A nanobody against the 16S rRNA processing protein RimM

The starting design is a nanobody that sits across helices and strands of RimM, a 16S rRNA processing protein from Bacillota. All structures and changes in binding described here are computed, not measured.

Target sequence: MDKITIIRRIKVKAIVTERLKQELVQQIQEGIKKMEMELSFLEQRNKKALTELTLKASPQVQAVREQFEWEKKKREEGKATLLEQLKKINVLEEGQEVLQGEVEGPVEIKLGDSWDGVLDKEIVIKDGVVVNIR

Starting nanobody: QVQLQESGGGLVQAGGSLRLSCAVSGITASNYAMYWYRQAPGKQRELVAIILSADLTIYADSAKGRFTISRDNTKNTVYLQMDNLKPEDTAVYYCNAFRRSADYWGQGTQVTVSS

Numbering runs sequentially along each chain, not by an antibody scheme. The binder's CDR2 lies between the target's helical Leu24, Ile28 and Leu82 and its strand around Gln100. Binder Tyr35, Tyr37, Asn96, Phe98 and Asp103 surround target Lys34, while framework residues reach target Trp70 and Glu71. Each variant mutates the baseline, the best design so far, and is compared with it.

What does p.Tyr35Leu do in CDR1?

Prediction: It gives a poorer predicted binder, so the baseline stays. Tyr35 rests against target Lys34, whereas the leucine variant cannot be placed reliably. A flat ring may support the lysine's long hydrocarbon stem better than a branched chain.

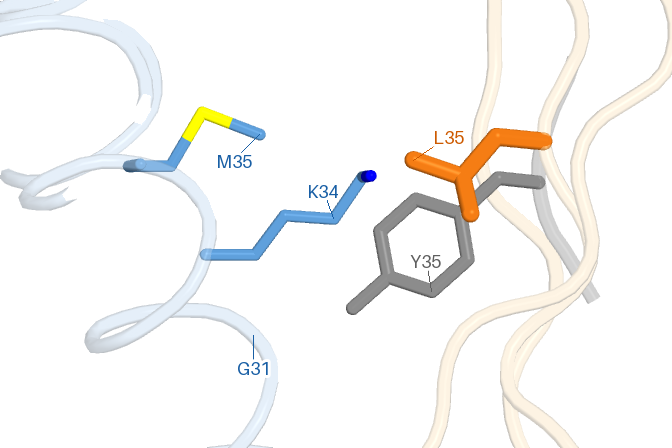
Mutation p.Tyr35Leu, with the old side chain gray, the new one orange, and target Gly31, Lys34 and Met35 blue. In every panel, a dashed line is a polar contact in that particular model; the text goes by what most predictions agree on, which may be fewer bonds.

How does p.Tyr35Arg fare at the same site?

Prediction: This variant is also a poorer predicted binder and is dropped. Tyrosine's contact with target Lys34 gives way to an uncertain complex, perhaps because arginine brings one positive charge beside another.

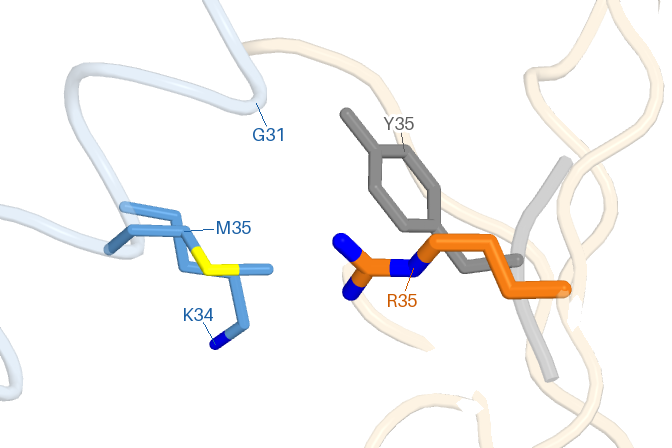
Mutation p.Tyr35Arg beside target Gly31, Lys34 and Met35.

What follows from p.Asp55Ile in CDR2?

Prediction: Predicted binding is about the same, and the baseline stands. Asp55 touches target Leu99, Gln100 and Gly101, hydrogen-bonding to the Gly101 backbone; isoleucine meets target Val98 instead. Nearby, binder Leu56 gains target Ile28, while binder Ile50 and Leu52 lose target Leu82 and Leu24, respectively. Gains and losses may cancel.

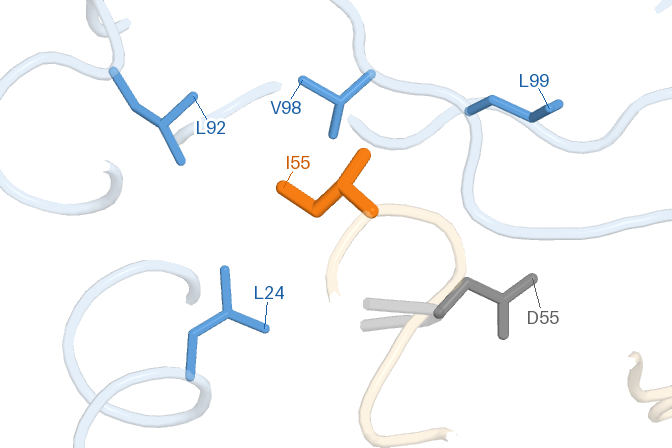
Mutation p.Asp55Ile near target Leu24, Leu92, Val98 and Leu99, with the old binder laid onto the new pose.

What happens with p.Asn96Lys in CDR3?

Prediction: A poorer predicted binder results, so Asn96 remains. Asparagine hydrogen-bonds to target Lys34, but the variant has no dependable placement. Repulsion between the two lysines is a plausible cause.

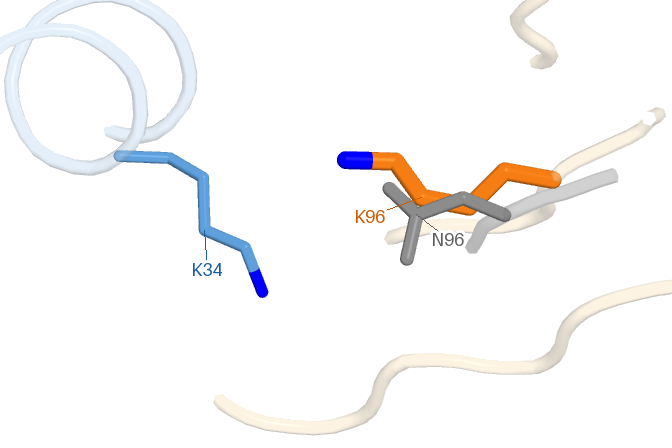
Mutation p.Asn96Lys beside target Lys34.

How does p.Ala54Tyr in CDR2 compare?

Prediction: It is a better predicted binder and becomes the baseline. Alanine touches only target Leu24. Tyrosine also reaches target Ala14, Leu20 and Gln100 and hydrogen-bonds to Glu23. In this pose, the wider coverage seems to outweigh a lost backbone hydrogen bond from binder Ser53 to target Gln100.

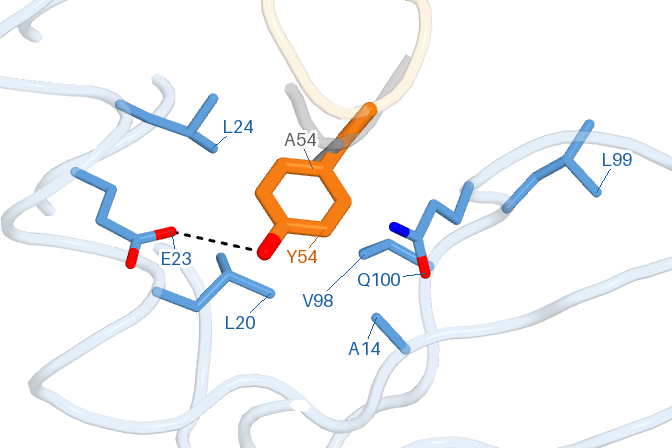
Mutation p.Ala54Tyr among target Ala14, Leu20, Glu23, Leu24 and Gln100.

What is the effect of p.Ile50Trp in CDR2?

Prediction: The variant is a far poorer predicted binder and is set aside. Ile50 leans on target Leu82; with tryptophan, no convincing arrangement emerges. Both are hydrophobic, so the likely problem is fitting the large ring.

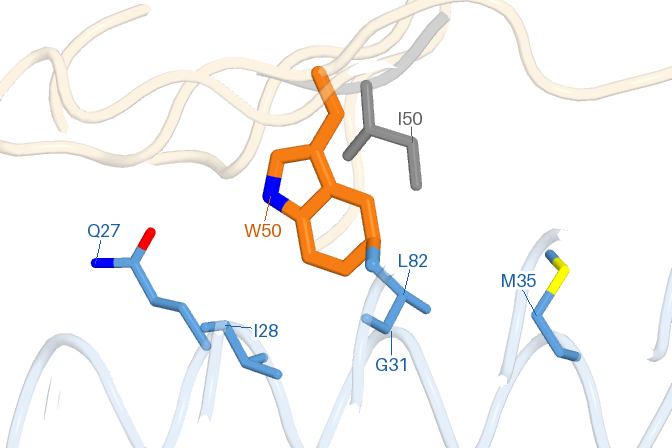
Mutation p.Ile50Trp among target Gln27, Ile28, Gly31, Met35 and Leu82.

What does p.Tyr35His do in CDR1?

Prediction: Histidine makes a poorer predicted binder, and Tyr35 stays. The contact with target Lys34 disappears, with nothing lasting in its place. Since leucine and arginine also fall short, the site appears to favor tyrosine's combination of ring and reach.

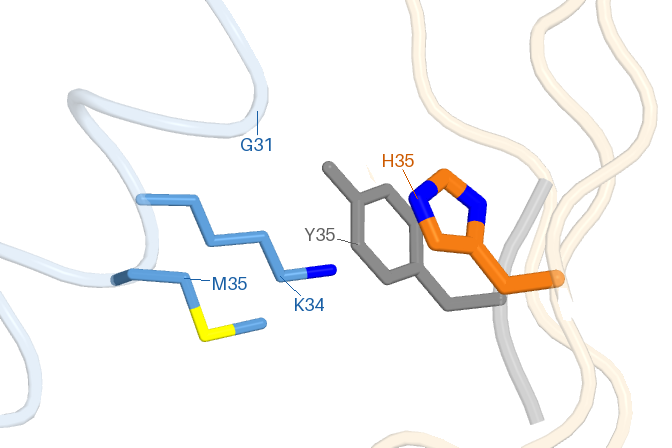
Mutation p.Tyr35His beside target Gly31, Lys34 and Met35.

How does p.Leu52Asp fare in CDR2?

Prediction: It yields a far poorer predicted binder and is not kept. Leucine nestles against target Gln27 and Ile28, while the aspartate variant's position is unresolved. Burying a charge against this largely nonpolar surface is probably costly.

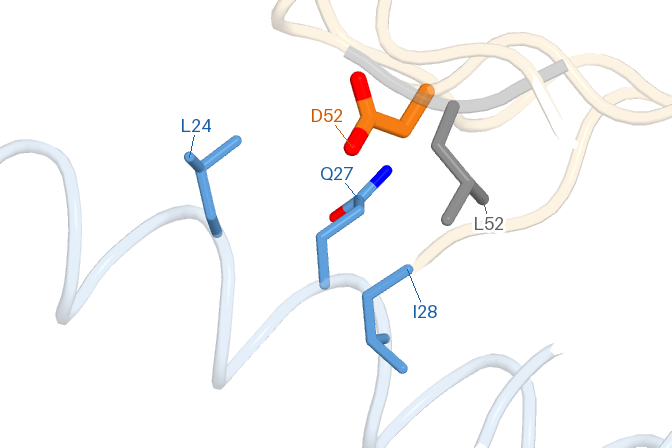
Mutation p.Leu52Asp near target Leu24, Gln27 and Ile28.

What comes of p.Leu56Phe in the same loop?

Prediction: A better predicted binder emerges, and Phe56 joins Tyr54 in the baseline. Leucine touches target Ile89 alone; phenylalanine adds target Leu24, Leu92 and Val98. The ring appears to fill a hydrophobic hollow between helix and strand more completely.

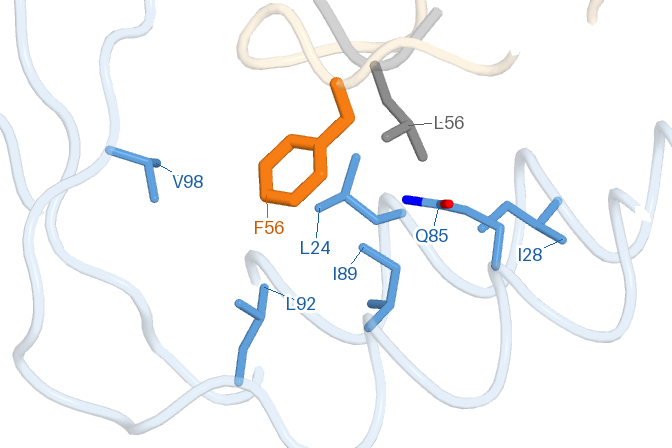
Mutation p.Leu56Phe among target Leu24, Ile89, Leu92 and Val98.

What does p.Ser53Ala change in CDR2?

Prediction: The variant is a comparable predicted binder, so Ser53 stays. Side-chain hydrogen bonds to target Glu23 and Gln27 vanish, as do contacts elsewhere with target Ala14 and Val103. The backbone hydrogen bond to Gln27 survives, and the hydroxyl seems dispensable.

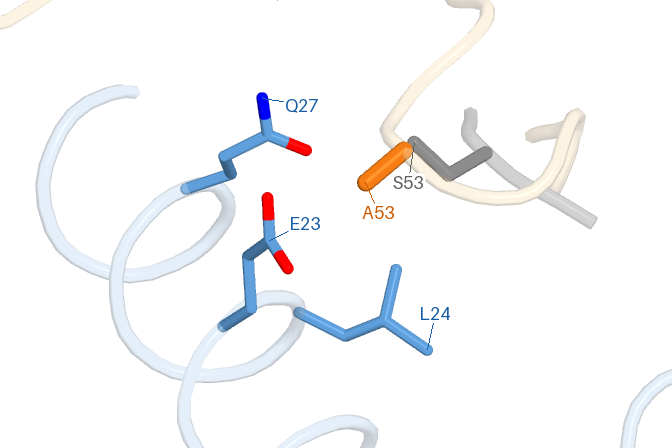
Mutation p.Ser53Ala near target Glu23, Leu24 and Gln27.

How does p.Asn96Ala in CDR3 compare?

Prediction: Predicted binding holds roughly level, and the baseline is unchanged. Alanine loses the hydrogen bond to target Lys34, and binder Phe98 and Arg100 release target Glu30. Target Gln27 gains binder Ala33 but loses Leu52. This tolerance suggests that lysine's earlier penalty comes from charge or bulk rather than a missing bond.

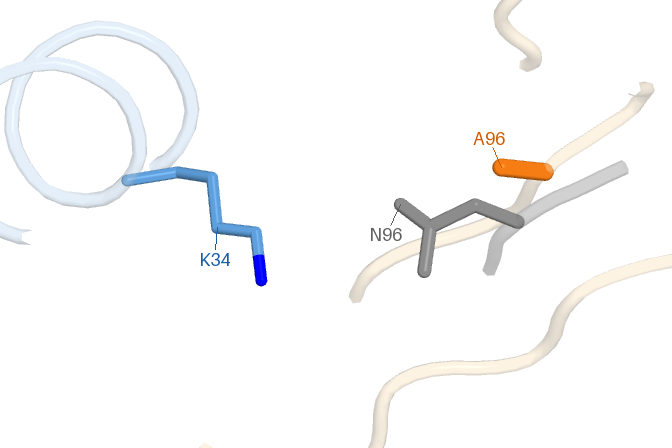
Mutation p.Asn96Ala beside target Lys34.

What happens with p.Ser53Lys in CDR2?

Prediction: It is neither a clearly better nor a clearly poorer predicted binder, and is not adopted. Lysine replaces serine's side-chain hydrogen bonds with a salt bridge to target Glu23 and packing against target Gln27, keeping the backbone bond. The charge pair may only repay what it displaces.

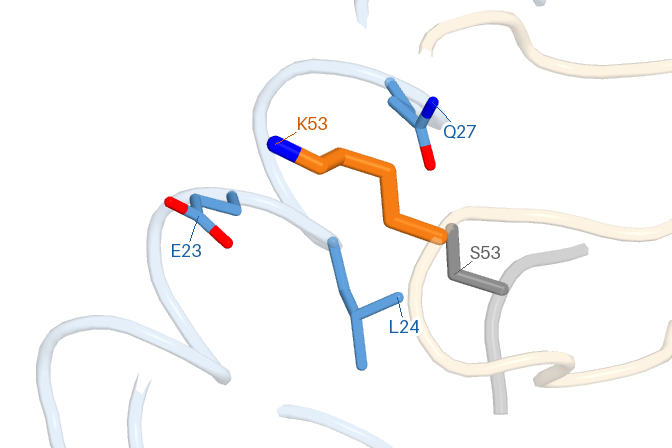
Mutation p.Ser53Lys near target Glu23, Leu24 and Gln27.

What is the effect of p.Leu52Tyr next door?

Prediction: The result is a poorer predicted binder, so leucine remains. In this baseline Leu52 touches target Leu24, Gln27 and Ile28. Tyrosine loses Leu24, although binder Ile58 gains target Thr81. A compact aliphatic side chain probably fits this helix face better.

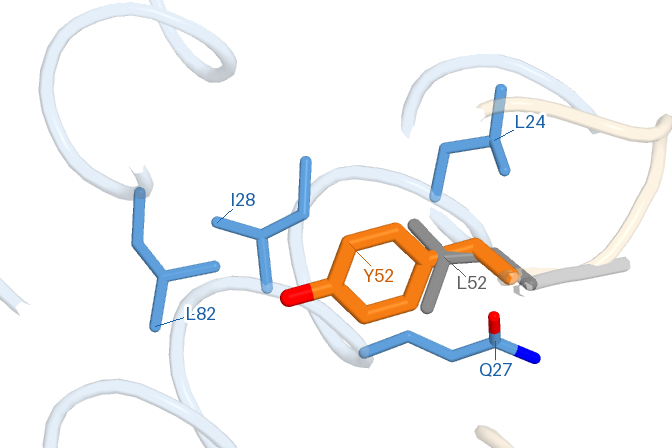
Mutation p.Leu52Tyr near target Leu24, Gln27, Ile28 and Leu82.

How does p.Leu52Asp fare with Phe56 now in the binder?

Prediction: Again it is a far poorer predicted binder and is discarded. Leucine's contacts with target Leu24, Gln27 and Ile28 give way to a complex too uncertain to interpret. The nearby phenylalanine apparently cannot compensate for a charge here.

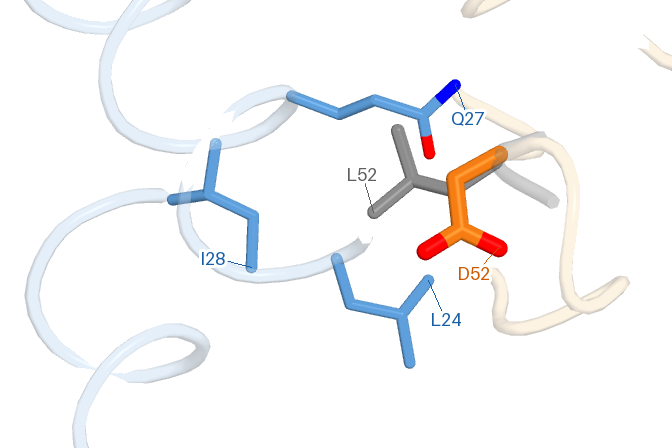
Mutation p.Leu52Asp near target Leu24, Gln27 and Ile28, with the variant laid onto the earlier design's pose.

What follows from p.Asp55Asn in CDR2?

Prediction: This is a better predicted binder, and Asn55 enters the baseline. Aspartate here only rests on target Gln100, whereas asparagine hydrogen-bonds to the backbone of target Leu99. Binder Asn73 gains a bond to the Gln100 backbone and binder Thr74 meets target Glu102, though binder Glu46 loses its salt bridge to target Lys74. Unlike aspartate or isoleucine, asparagine has a side-chain hydrogen-bond donor, which may suit this strand.

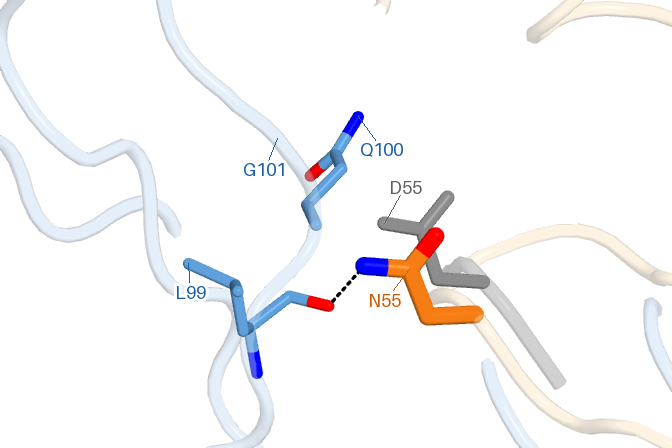
Mutation p.Asp55Asn beside target Leu99, Gln100 and Gly101.

What does p.Ala29Val/p.Tyr54Ser do across CDR1 and CDR2?

Prediction: The pair makes a better predicted binder and is carried forward. Binder position 29 has no persistent target contact before or after. Ser54 gives up tyrosine's contacts with target Ala14, Leu20, Glu23, Leu24 and Gln100, instead hydrogen-bonding to target Gln27 through both backbone and side chain. The pose shifts: binder Arg19 forms a salt bridge with target Glu104, target Met35 exchanges binder Leu47 for Tyr35, and binder Ser53 loses its backbone bond to Gln27. The new seating may explain the gain, but neither mutation can be credited alone.

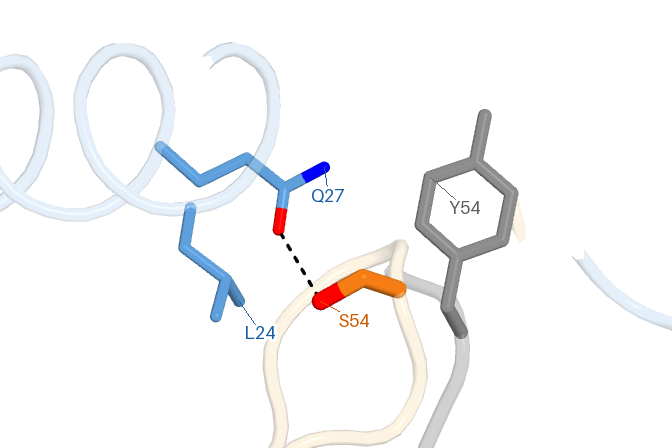
Mutation p.Tyr54Ser near target Leu24 and Gln27, with the old binder laid onto the new pose.

The best design overall carries p.Ala29Val/p.Ala54Ser/p.Asp55Asn/p.Leu56Phe relative to the start. It is a far better predicted binder than the starting nanobody, with a confidently modelled interface.

Final nanobody: QVQLQESGGGLVQAGGSLRLSCAVSGITVSNYAMYWYRQAPGKQRELVAIILSSNFTIYADSAKGRFTISRDNTKNTVYLQMDNLKPEDTAVYYCNAFRRSADYWGQGTQVTVSS

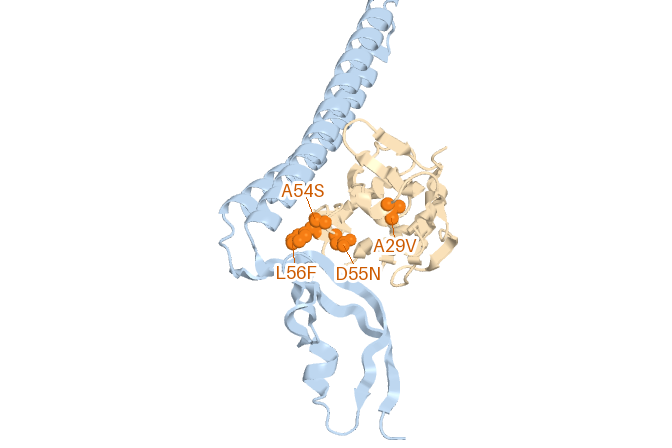
The final complex, with the target pale blue, the binder pale orange and side chains that differ from the start as orange spheres.

The predictions favor a binder whose CDR2 fits the target's hydrophobic surface closely, with aliphatic Ile50 and Leu52 and aromatic Phe56. In the final pose, that ring covers target Ala14, Leu20, Leu24, Val98 and Gln100. Beside the target strand they favor a neutral amide at binder position 55, and against target Lys34 they favor Tyr35, accompanied by a salt bridge from binder Asp103.

Binder position 54 seems to depend on context: tyrosine packs broadly in one pose, while serine, introduced with Val29, bonds to target Gln27 in another. Position 53 tolerates alanine or lysine, and position 96 tolerates alanine. The predictions argue most strongly against tryptophan at 50 and aspartate at 52, and also against tyrosine at 52, lysine at 96, and leucine, arginine or histidine at 35.